A binder for this site on Paenibacillus beta-hydroxyacyl-ACP dehydratase faces a mixed chemical problem. A strand edge offers backbone hydrogen bonds, while greasy side chains lie beside charged ones that are costly to strip of water. All structures and outcomes here come from computation, not measurement.

Target: MTNPSEAYVRMIEQLPQRPPFRFVEQIDRYEAGQYLLASIRLQSVRGPMRCLPAFPEACVMEGLAQSAVLLVQLETGPLREGEVPILGSLFMRQSKAVAWHETLRYEVKPIRLLASQARIEATAYAAGEVVAEGELSLAKIQTLTKGG

Starting binder, 94 residues: MKKPKGFDELPNDKPMIMVAELVDGLSVEMVYDAETGEVTITTSDGREIILTPDEIDNLEKVKEKMKDLPPEIYMLLLVFLAHLPNFKAWRRNR

Predicted starting complex, target first:
């Protein structure tokens, strides 16, 4: 039997985003129908952004979006051939800057799940404190020409 | 802060919407119109920028239009554009 962390690693590796634009390193916990917890040690992605004083707010939002995609895949199944996830809407408030030495932790919870559509509540933590919170919606869509 | 019109609608071929409130208190709204291919960016300090499909495909044009905005808004735009189905500028400019 594949242990859950091996399956989670494969799911993260299959995200459309690749380094240096992948901002989820591991899935720490998944409770079906309730939440997914994920995380990243921010030093691991600093290289391209080494001149920036803090992990960018846009990248926090992207990390939450990537975590939400993982939640949806676990709840509703993997992407079919030719399917891509799209962001429909995102609301995000960031209340604290995040330092590069931090581990950023994502908590994503389903508000509503359908077979191809979801609305997700999202929260990011650093050092046990909320640094960002919001919600987003996702869909799976079929590309017009399967793979071109 | 209030959610904009259409925020609670599930995604489809209709507008993609992002609203961000930054640490410094500036709010940014980005709306993609799937029929025209345009992206409209509005800020709480009264700025409005409209990007056409041709401009979205050329990051140099995007940078020029965004030059007077805080650099974090440009980064938010890159995240927003990366989620559009036909965004090609990453392939050429990376």
């Amino acid at each position: 039997m594949t242990n859950p962390s091996e399956a989670y690693v494969r799911m993260i590796e299959q995200l459309p985003q690749r380094p240096p634009f992948r901002f989820v390193e591991q899935i720490d916990r998944y409770e079906a129908g309730q939440y997914l917890l994920a995380s990243i040690r921010l030093q691991s992605v600093r290289g391209p952004m080494r001149c920036l004083p803090a992990f960018p707010e846009a990248c926090v939002m992207e990390g939450l979006a990537q975590s939400a995609v993982l939640l949806v895949q676990l709840e509703t199944g993997p992407l079919r051939e030719g399917e891509v996830p799209i962001l429909g809407s995102l609301f995000m408030r960031q209340s604290k800057a995040v330092a590069w030495h931090e581990t950023l932790r994502y908590e994503v919870k389903p508000i509503r799940l359908l077979a191809s559509q979801a609305r997700i509540e999202a929260t990011a933590y650093a050092a046990g404190e909320v640094v960002a919170e919001g919600e987003l919606s996702l869909a799976k869509i079929q590309t017009l020409t399967k793979g071109g | 802060m209030k959610k904009p019109k259409g925020f609670d609608e599930l995604p489809n071929d209709k507008p993609m919407i992002m609203v961000a409130e930054l640490v410094d208190g500036l709010s940014v709204e980005m709306v993609y119109d799937a029929e025209t291919g345009e992206v409209t960016i509005t800020t709480s300090d009264g700025r409005e920028i409209i990007l056409t499909p041709d401009e979205i495909d050329n990051l140099e044009k995007v940078k020029e239009k965004m030059k007077d905005l805080p650099p974090e808004i440009y980064m938010l735009l890159l995240v927003f554009l990366a989620h559009l189905p036909n965004f090609k500028a990453w392939r050429r400019n990376r």

Each trial makes replacements in the baseline, the best binder so far.

## Trial 1: position 23

Problem: Is the binder predicted to bind better with Val23→Pro?

Solution: Yes, better, and this becomes the baseline. Proline, lacking an amide hydrogen, gives up the backbone hydrogen bond to target Glu57. It still rests against target Glu57, Gln94 and Lys96, and adds Ser95. Its ring may steady the loop following the binder's first strand.

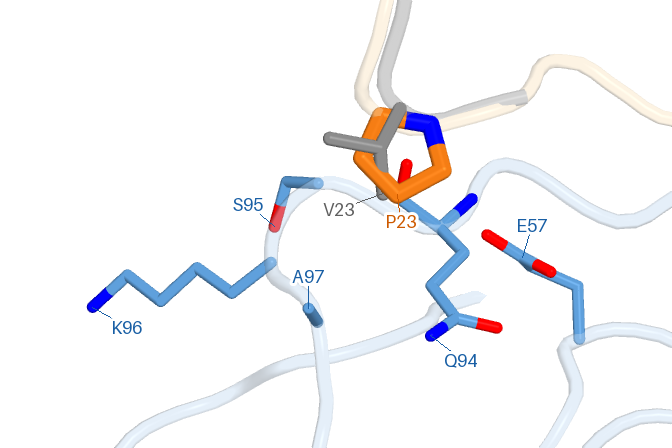
Val23→Pro, old side chain gray and new orange, with target Glu57 and Gln94 to Ala97 in blue. Dashes in these pictures mark polar contacts in a single prediction; the text goes by what most predictions agree on, which may be fewer bonds.

## Trial 2: position 16

Problem: Is Met16→Leu predicted to disrupt association?

Solution: No, association is essentially unaffected, and the baseline stays. The pose shifts, and leucine adds target Gly88 to methionine's contact with Leu87. Either hydrophobic side chain seems adequate at this strand position.

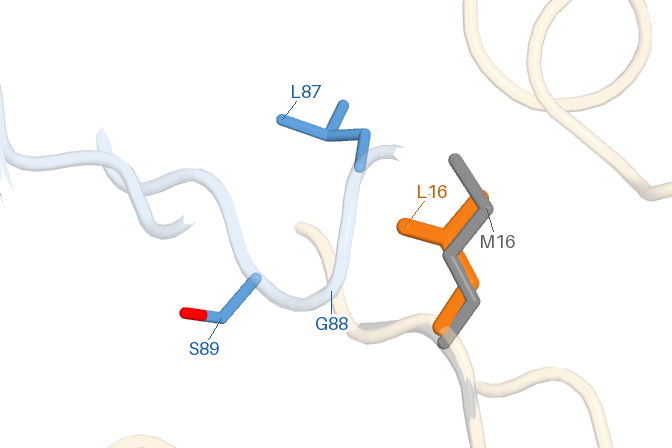
Met16→Leu beside target Leu87, Gly88 and Ser89.

## Trial 3: positions 17 and 76

Problem: Does Ile17→Asp/Leu76→Phe give the target a stronger predicted partner?

Solution: No, an equivalent one, which is not kept. Asp17 preserves the backbone pairing with target Gly88 and Leu90 and hydrogen-bonds to Ser89. Helical Phe76 reaches beyond target Ala58 and Met61 to Glu57 and Met92. The pose shifts, and the extra contacts bring no net gain.

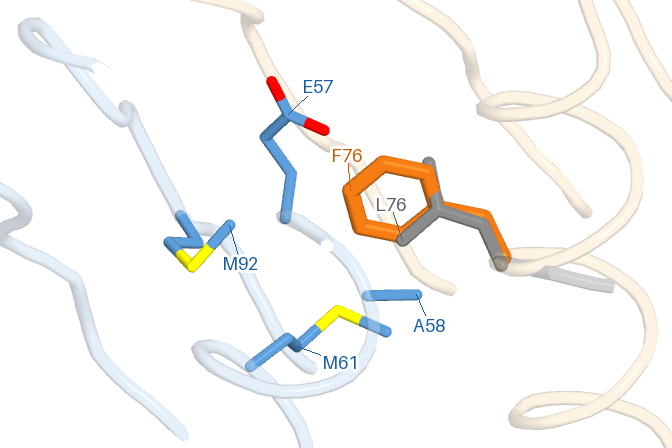
Leu76→Phe among target Glu57, Ala58, Met61 and Met92.

## Trial 4: positions 19 and 23

Problem: How should Val19→Leu/Pro23→His rank against the baseline in predicted binding?

Solution: Below it. Leu19 keeps valine's backbone bonds to target Leu90 and Met92, and His23 gains hydrogen bonds to target Glu57 and Gln94. Contacts do not explain the loss, which may reflect giving up proline's rigidity or valine's strand preference.

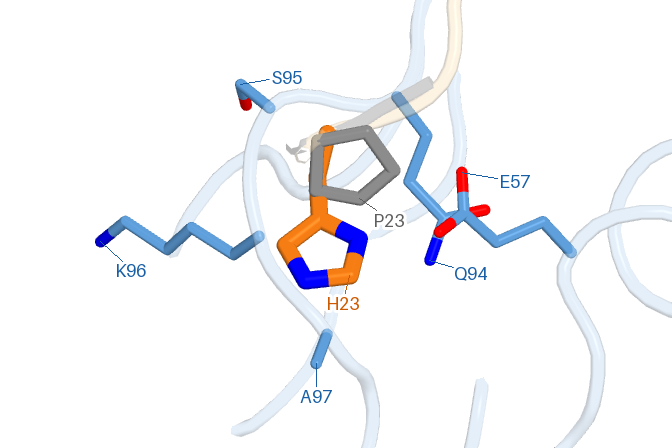
Pro23→His near target Glu57 and Gln94 to Ala97.

## Trial 5: positions 19 and 76

Problem: Does Val19→Leu/Leu76→Tyr compromise predicted binding?

Solution: Yes, severely. Tyr76 meets the same target residues as Phe76 did, but may struggle to satisfy its hydroxyl. Binder Leu22 loses target Glu57, and binder Pro23 loses target Gln94 and Ser95. Leu19 is again a suspect, though never tested alone.

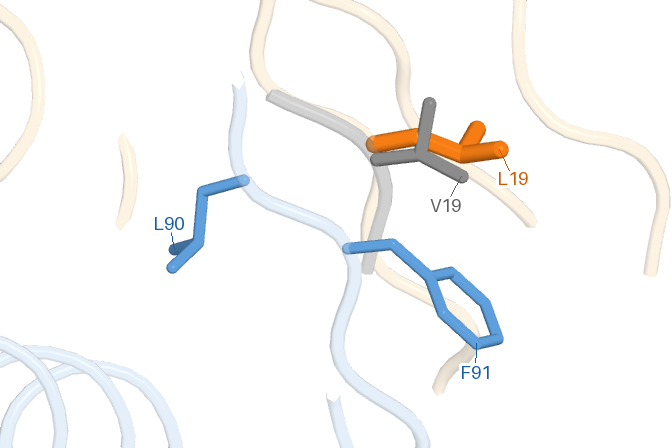
Val19→Leu beside target Leu90 and Phe91.

## Trial 6: position 20

Problem: Does the modelled binder bind better with Ala20→Leu?

Solution: No, worse. On the binder's strand, alanine only grazes target Met61 and Met92, whereas leucine presses against both and Glu57. It probably crowds a tight space or shields the carboxylate from water.

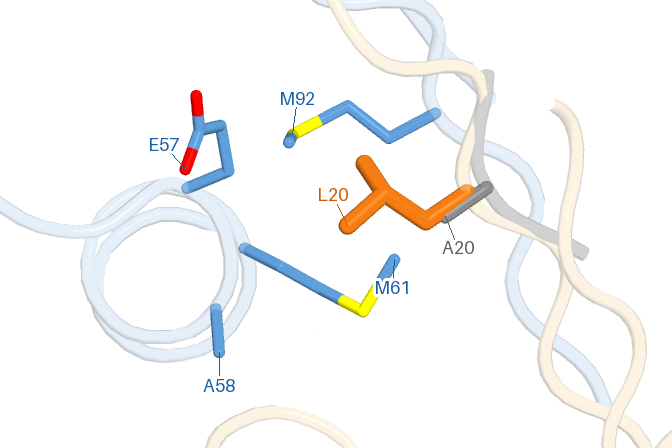
Ala20→Leu among target Glu57, Ala58, Met61 and Met92.

## Trial 7: positions 1 and 18

Problem: Is Met1→Leu/Met18→Val expected to disrupt association?

Solution: No, association is promoted, and both replacements enter the baseline. Where Met1 has no lasting contact, Leu1 lies against target Phe91 and Arg93. Val18, whose branched shape suits a strand, keeps target Met61 and adds Leu90. Either hydrophobic fit could account for the gain.

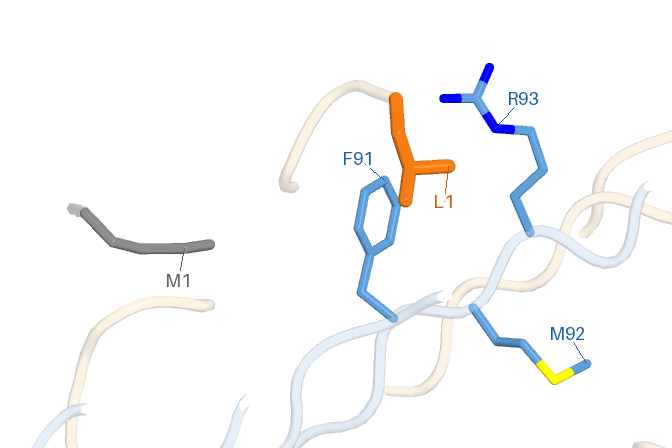
Met1→Leu near target Phe91, Met92 and Arg93, with the old binder laid onto the new pose.

## Trial 8: positions 3, 10, 20 and 22

Problem: Does Lys3→Leu/Leu10→Gln/Ala20→Gln/Leu22→Ala make a stronger predicted partner?

Solution: No, a far weaker one. Leu3 forfeits the salt bridge to target Glu135, Gln10 leaves target Gln117, and Ala22 nearly loses target Glu57. Gln20 hydrogen-bonds to that glutamate but again enlarges a possibly cramped position. Binder Phe7 also sheds contacts, so blame cannot be assigned.

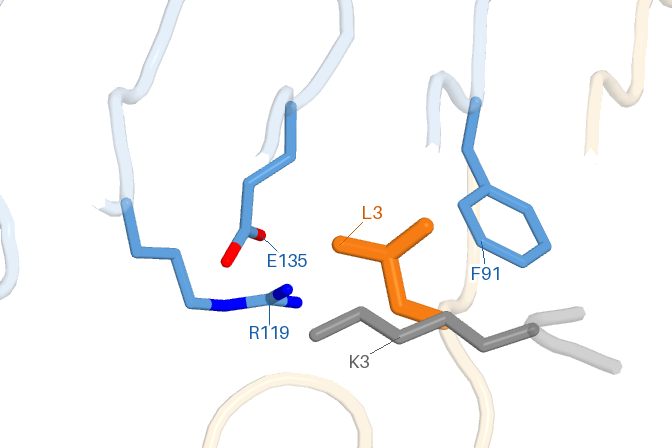
Lys3→Leu near target Phe91, Arg119 and Glu135.

## Trial 9: positions 10 and 92

Problem: Where does Leu10→Met/Arg92→Leu rank in predicted binding?

Solution: Below the baseline. Met10 keeps target Gln117 and adds Ala118, while position 92 stays off the interface. Binder Asn86 and Trp90 lose target Val84 and Ile141, respectively, hinting that their helix is disturbed.

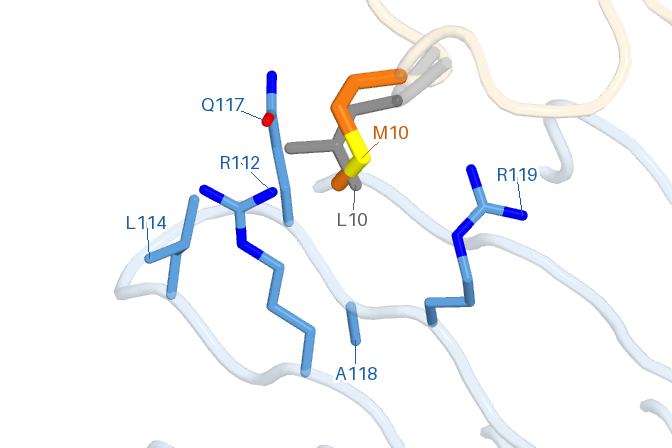
Leu10→Met near target Arg112, Leu114 and Gln117 to Arg119.

## Trial 10: positions 7, 8, 9 and 18

Problem: Does Phe7→Arg/Asp8→Ile/Glu9→Lys/Val18→Gly compromise modelled binding?

Solution: Yes, greatly. The pose shifts, and all three loop positions disengage, losing their backbone hydrogen bonds to target Arg119, which may repel the new positive charges. Gly18 has no side chain to cover target Met61 and Leu90, and probably loosens the strand.

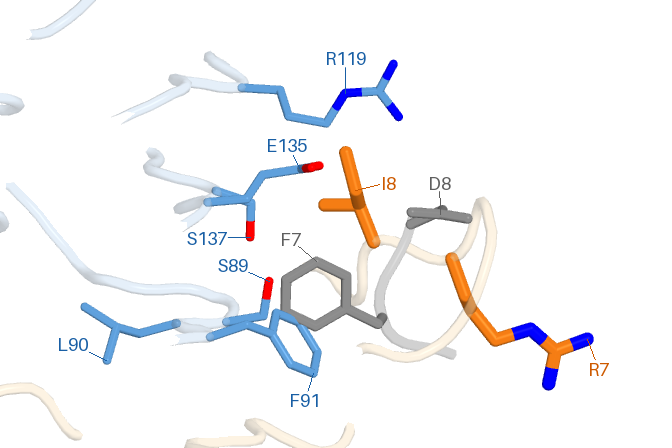
Phe7→Arg/Asp8→Ile near target Ser89 to Phe91, Arg119 and Glu135.

## Trial 11: positions 15, 24, 69 and 71

Problem: Is binding predicted to be better with Pro15→Ile/Asp24→Asn/Leu69→Glu/Pro71→Leu?

Solution: Yes, better, and all four are carried forward. Their own contacts explain little: Ile15 skims target Gly88 as proline did, Leu71 brushes target Leu52, and the others have no stable partner. Binder Ile17 and Glu21 gain target Ser89 and Phe91, respectively, so the strand may sit better.

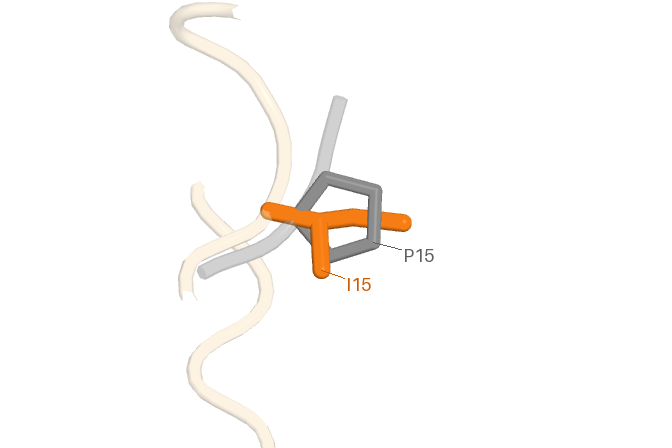
Pro15→Ile, with no target residue close enough to draw.

## Trial 12: positions 9 and 89

Problem: Does Glu9→Asp/Ala89→Leu disrupt the modelled association?

Solution: No, it is unaffected, and the baseline stands. Asp9 retains the negative charge and forms a backbone hydrogen bond to target Arg119. Helical Leu89 only skims target Ile141 and Thr143, probably burying too little to matter.

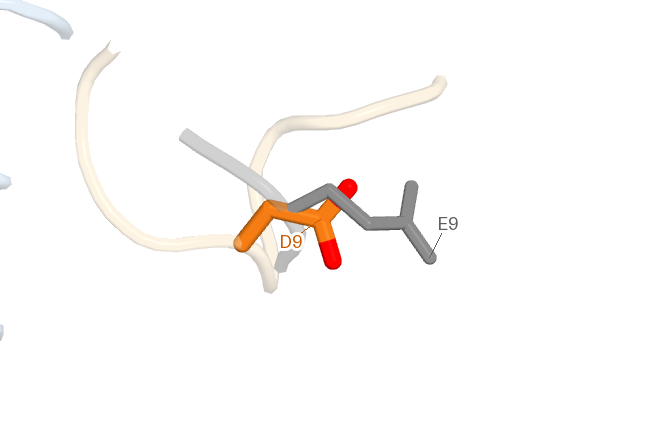
Glu9→Asp, with no target residue near enough to show.

## Trial 13: positions 7 and 87

Problem: Is Phe7→Met/Phe87→Leu expected to give the target a stronger partner?

Solution: No, an equivalent one, so neither is kept. Met7 still covers target Ser89, Leu90 and Phe91 but loses Arg119 and Glu135. Binder position 87 retreats from target Ile86. Neither aromatic ring appears essential.

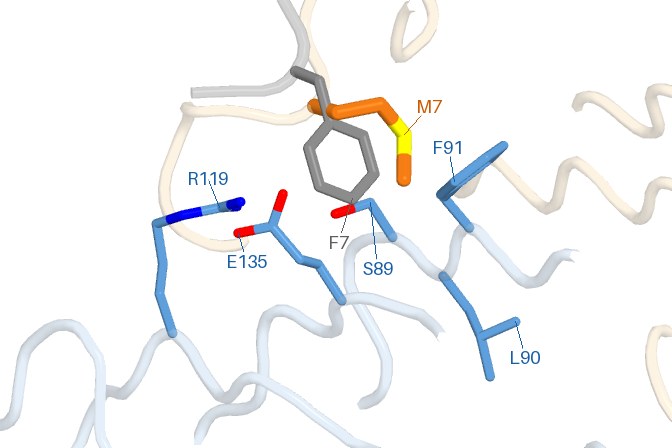
Phe7→Met beside target Ser89 to Phe91, Arg119 and Glu135.

## Trial 14: positions 7 and 72

Problem: How does Phe7→Val/Glu72→Tyr rank in predicted binding?

Solution: Level with the baseline, which stays. Val7 retains only target Phe91, and Tyr72, like glutamate, hardly reaches target Glu57. Binder Leu10 and Pro11 gain contacts, perhaps compensating for the smaller side chain at 7.

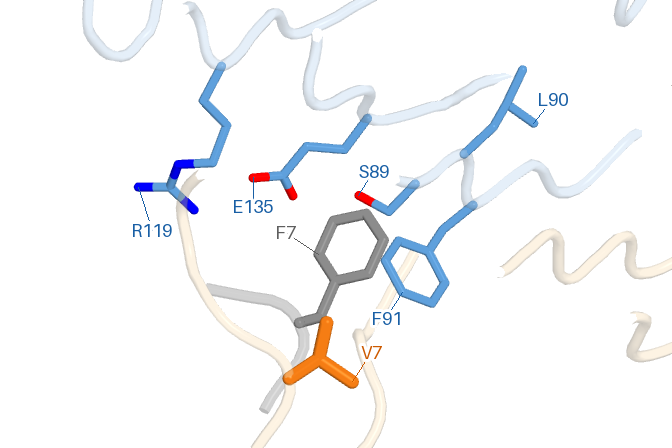
Phe7→Val near target Ser89 to Phe91, Arg119 and Glu135.

## Trial 15: positions 7, 23, 87 and 93

Problem: Does Phe7→Tyr/Pro23→Leu/Phe87→Val/Asn93→Leu compromise predicted binding?

Solution: Yes, it does. Tyr7 hydrogen-bonds to target Ser89 and Glu135, and Leu23 restores the backbone bond to target Glu57. However, Val87 and Leu93 lose touch with the target, and binder Asn86 and Trp90 lose contacts too. A looser helix or the missing proline could be responsible.

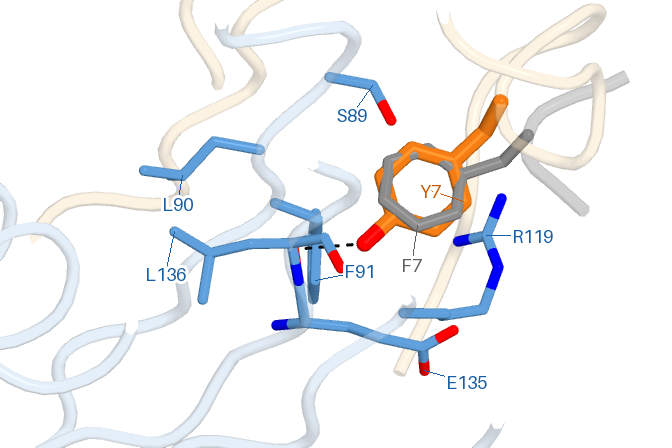
Phe7→Tyr among target Ser89 to Phe91, Arg119, Glu135 and Leu136.

## Trial 16: position 3

Problem: Does the computed complex bind better with Lys3→Ile?

Solution: No, about the same, and lysine stays. Isoleucine still touches target Phe91 and Glu135 but cannot form the salt bridge. That ion pair may be worth little because water competes for both charges.

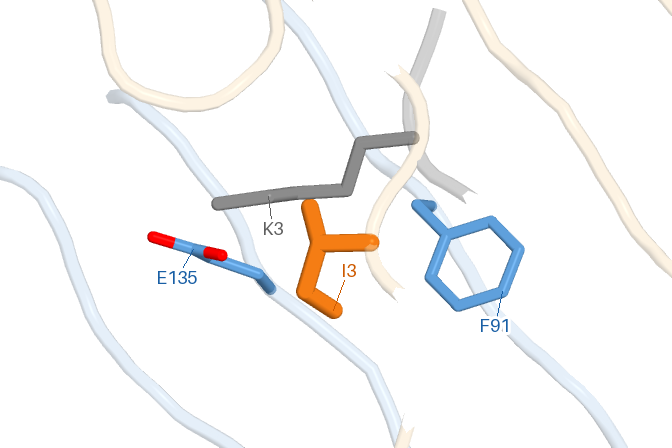
Lys3→Ile beside target Phe91 and Glu135.

## Trial 17: positions 11 and 22

Problem: Is Pro11→Tyr/Leu22→Phe predicted to disrupt association?

Solution: Yes, association is disrupted. Tyr11 keeps target Gln117 and trades Ser137 for Ile86, Gly88, Ala139 and Ile141, while Phe22 reaches only target Glu57, as leucine did. Binder Phe7, Ile17 and Glu21 each lose a contact, suggesting that the added bulk unsettles the loop and strand.

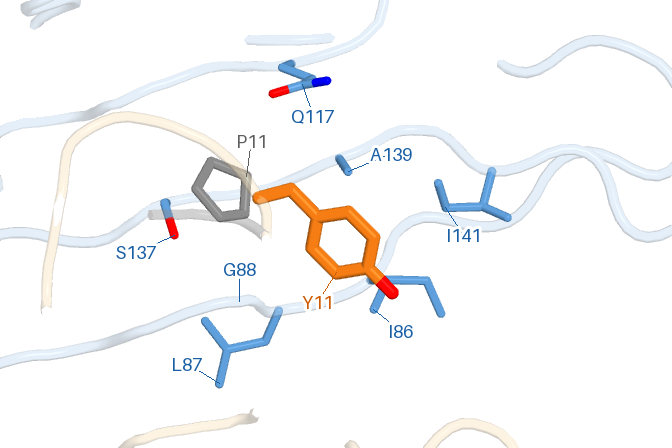
Pro11→Tyr among target Ile86 to Gly88, Gln117, Ser137, Ala139 and Ile141.

## The resulting design

The best design comes from trial 11 and carries Met1→Leu/Pro15→Ile/Met18→Val/Val23→Pro/Asp24→Asn/Leu69→Glu/Pro71→Leu. It is predicted to bind far better than the starting binder, with a confidently modelled interface.

Final binder: LKKPKGFDELPNDKIMIVVAELPNGLSVEMVYDAETGEVTITTSDGREIILTPDEIDNLEKVKEKMKDEPLEIYMLLLVFLAHLPNFKAWRRNR

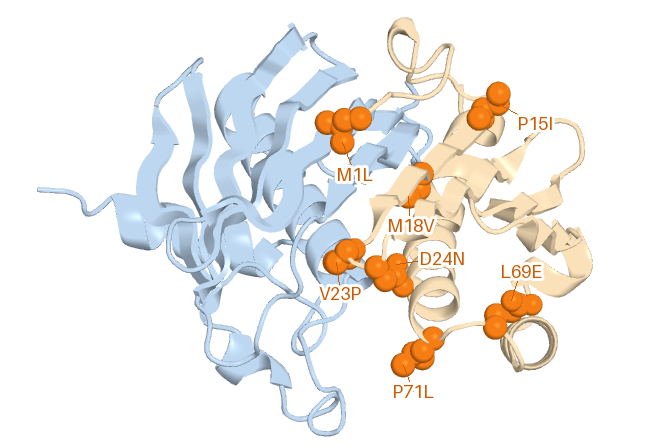
The final complex, target pale blue and binder pale orange, with side chains that differ from the start as orange spheres.

## What this target wants

The predictions favor a binder strand whose positions 17, 19 and 21 pair through the backbone with target Gly88, Leu90, Met92 and Gln94. They support a small residue at 20 and proline at 23. Valine at 18 and 19 also fits, though neither is tested alone.

Alongside, hydrophobic binder residues 76, 79, 87 and 90 cover target Ala58, Met61, Ile86 and Ile141, while binder His83 hydrogen-bonds to target Glu62. The binder's opening loop offers target Phe91 hydrophobic side chains at 1 and 7, and bonds to target Arg119 through its backbone. The ring at 7 and the salt bridge at 3 appear dispensable.

The predictions argue against bulk at 20 and, less certainly, against leucine at 19, glycine at 18, aromatics at 11 and 22, and added positive charge near target Arg119. They favor a snug fit over extra contacts or hydrogen bonds for their own sake.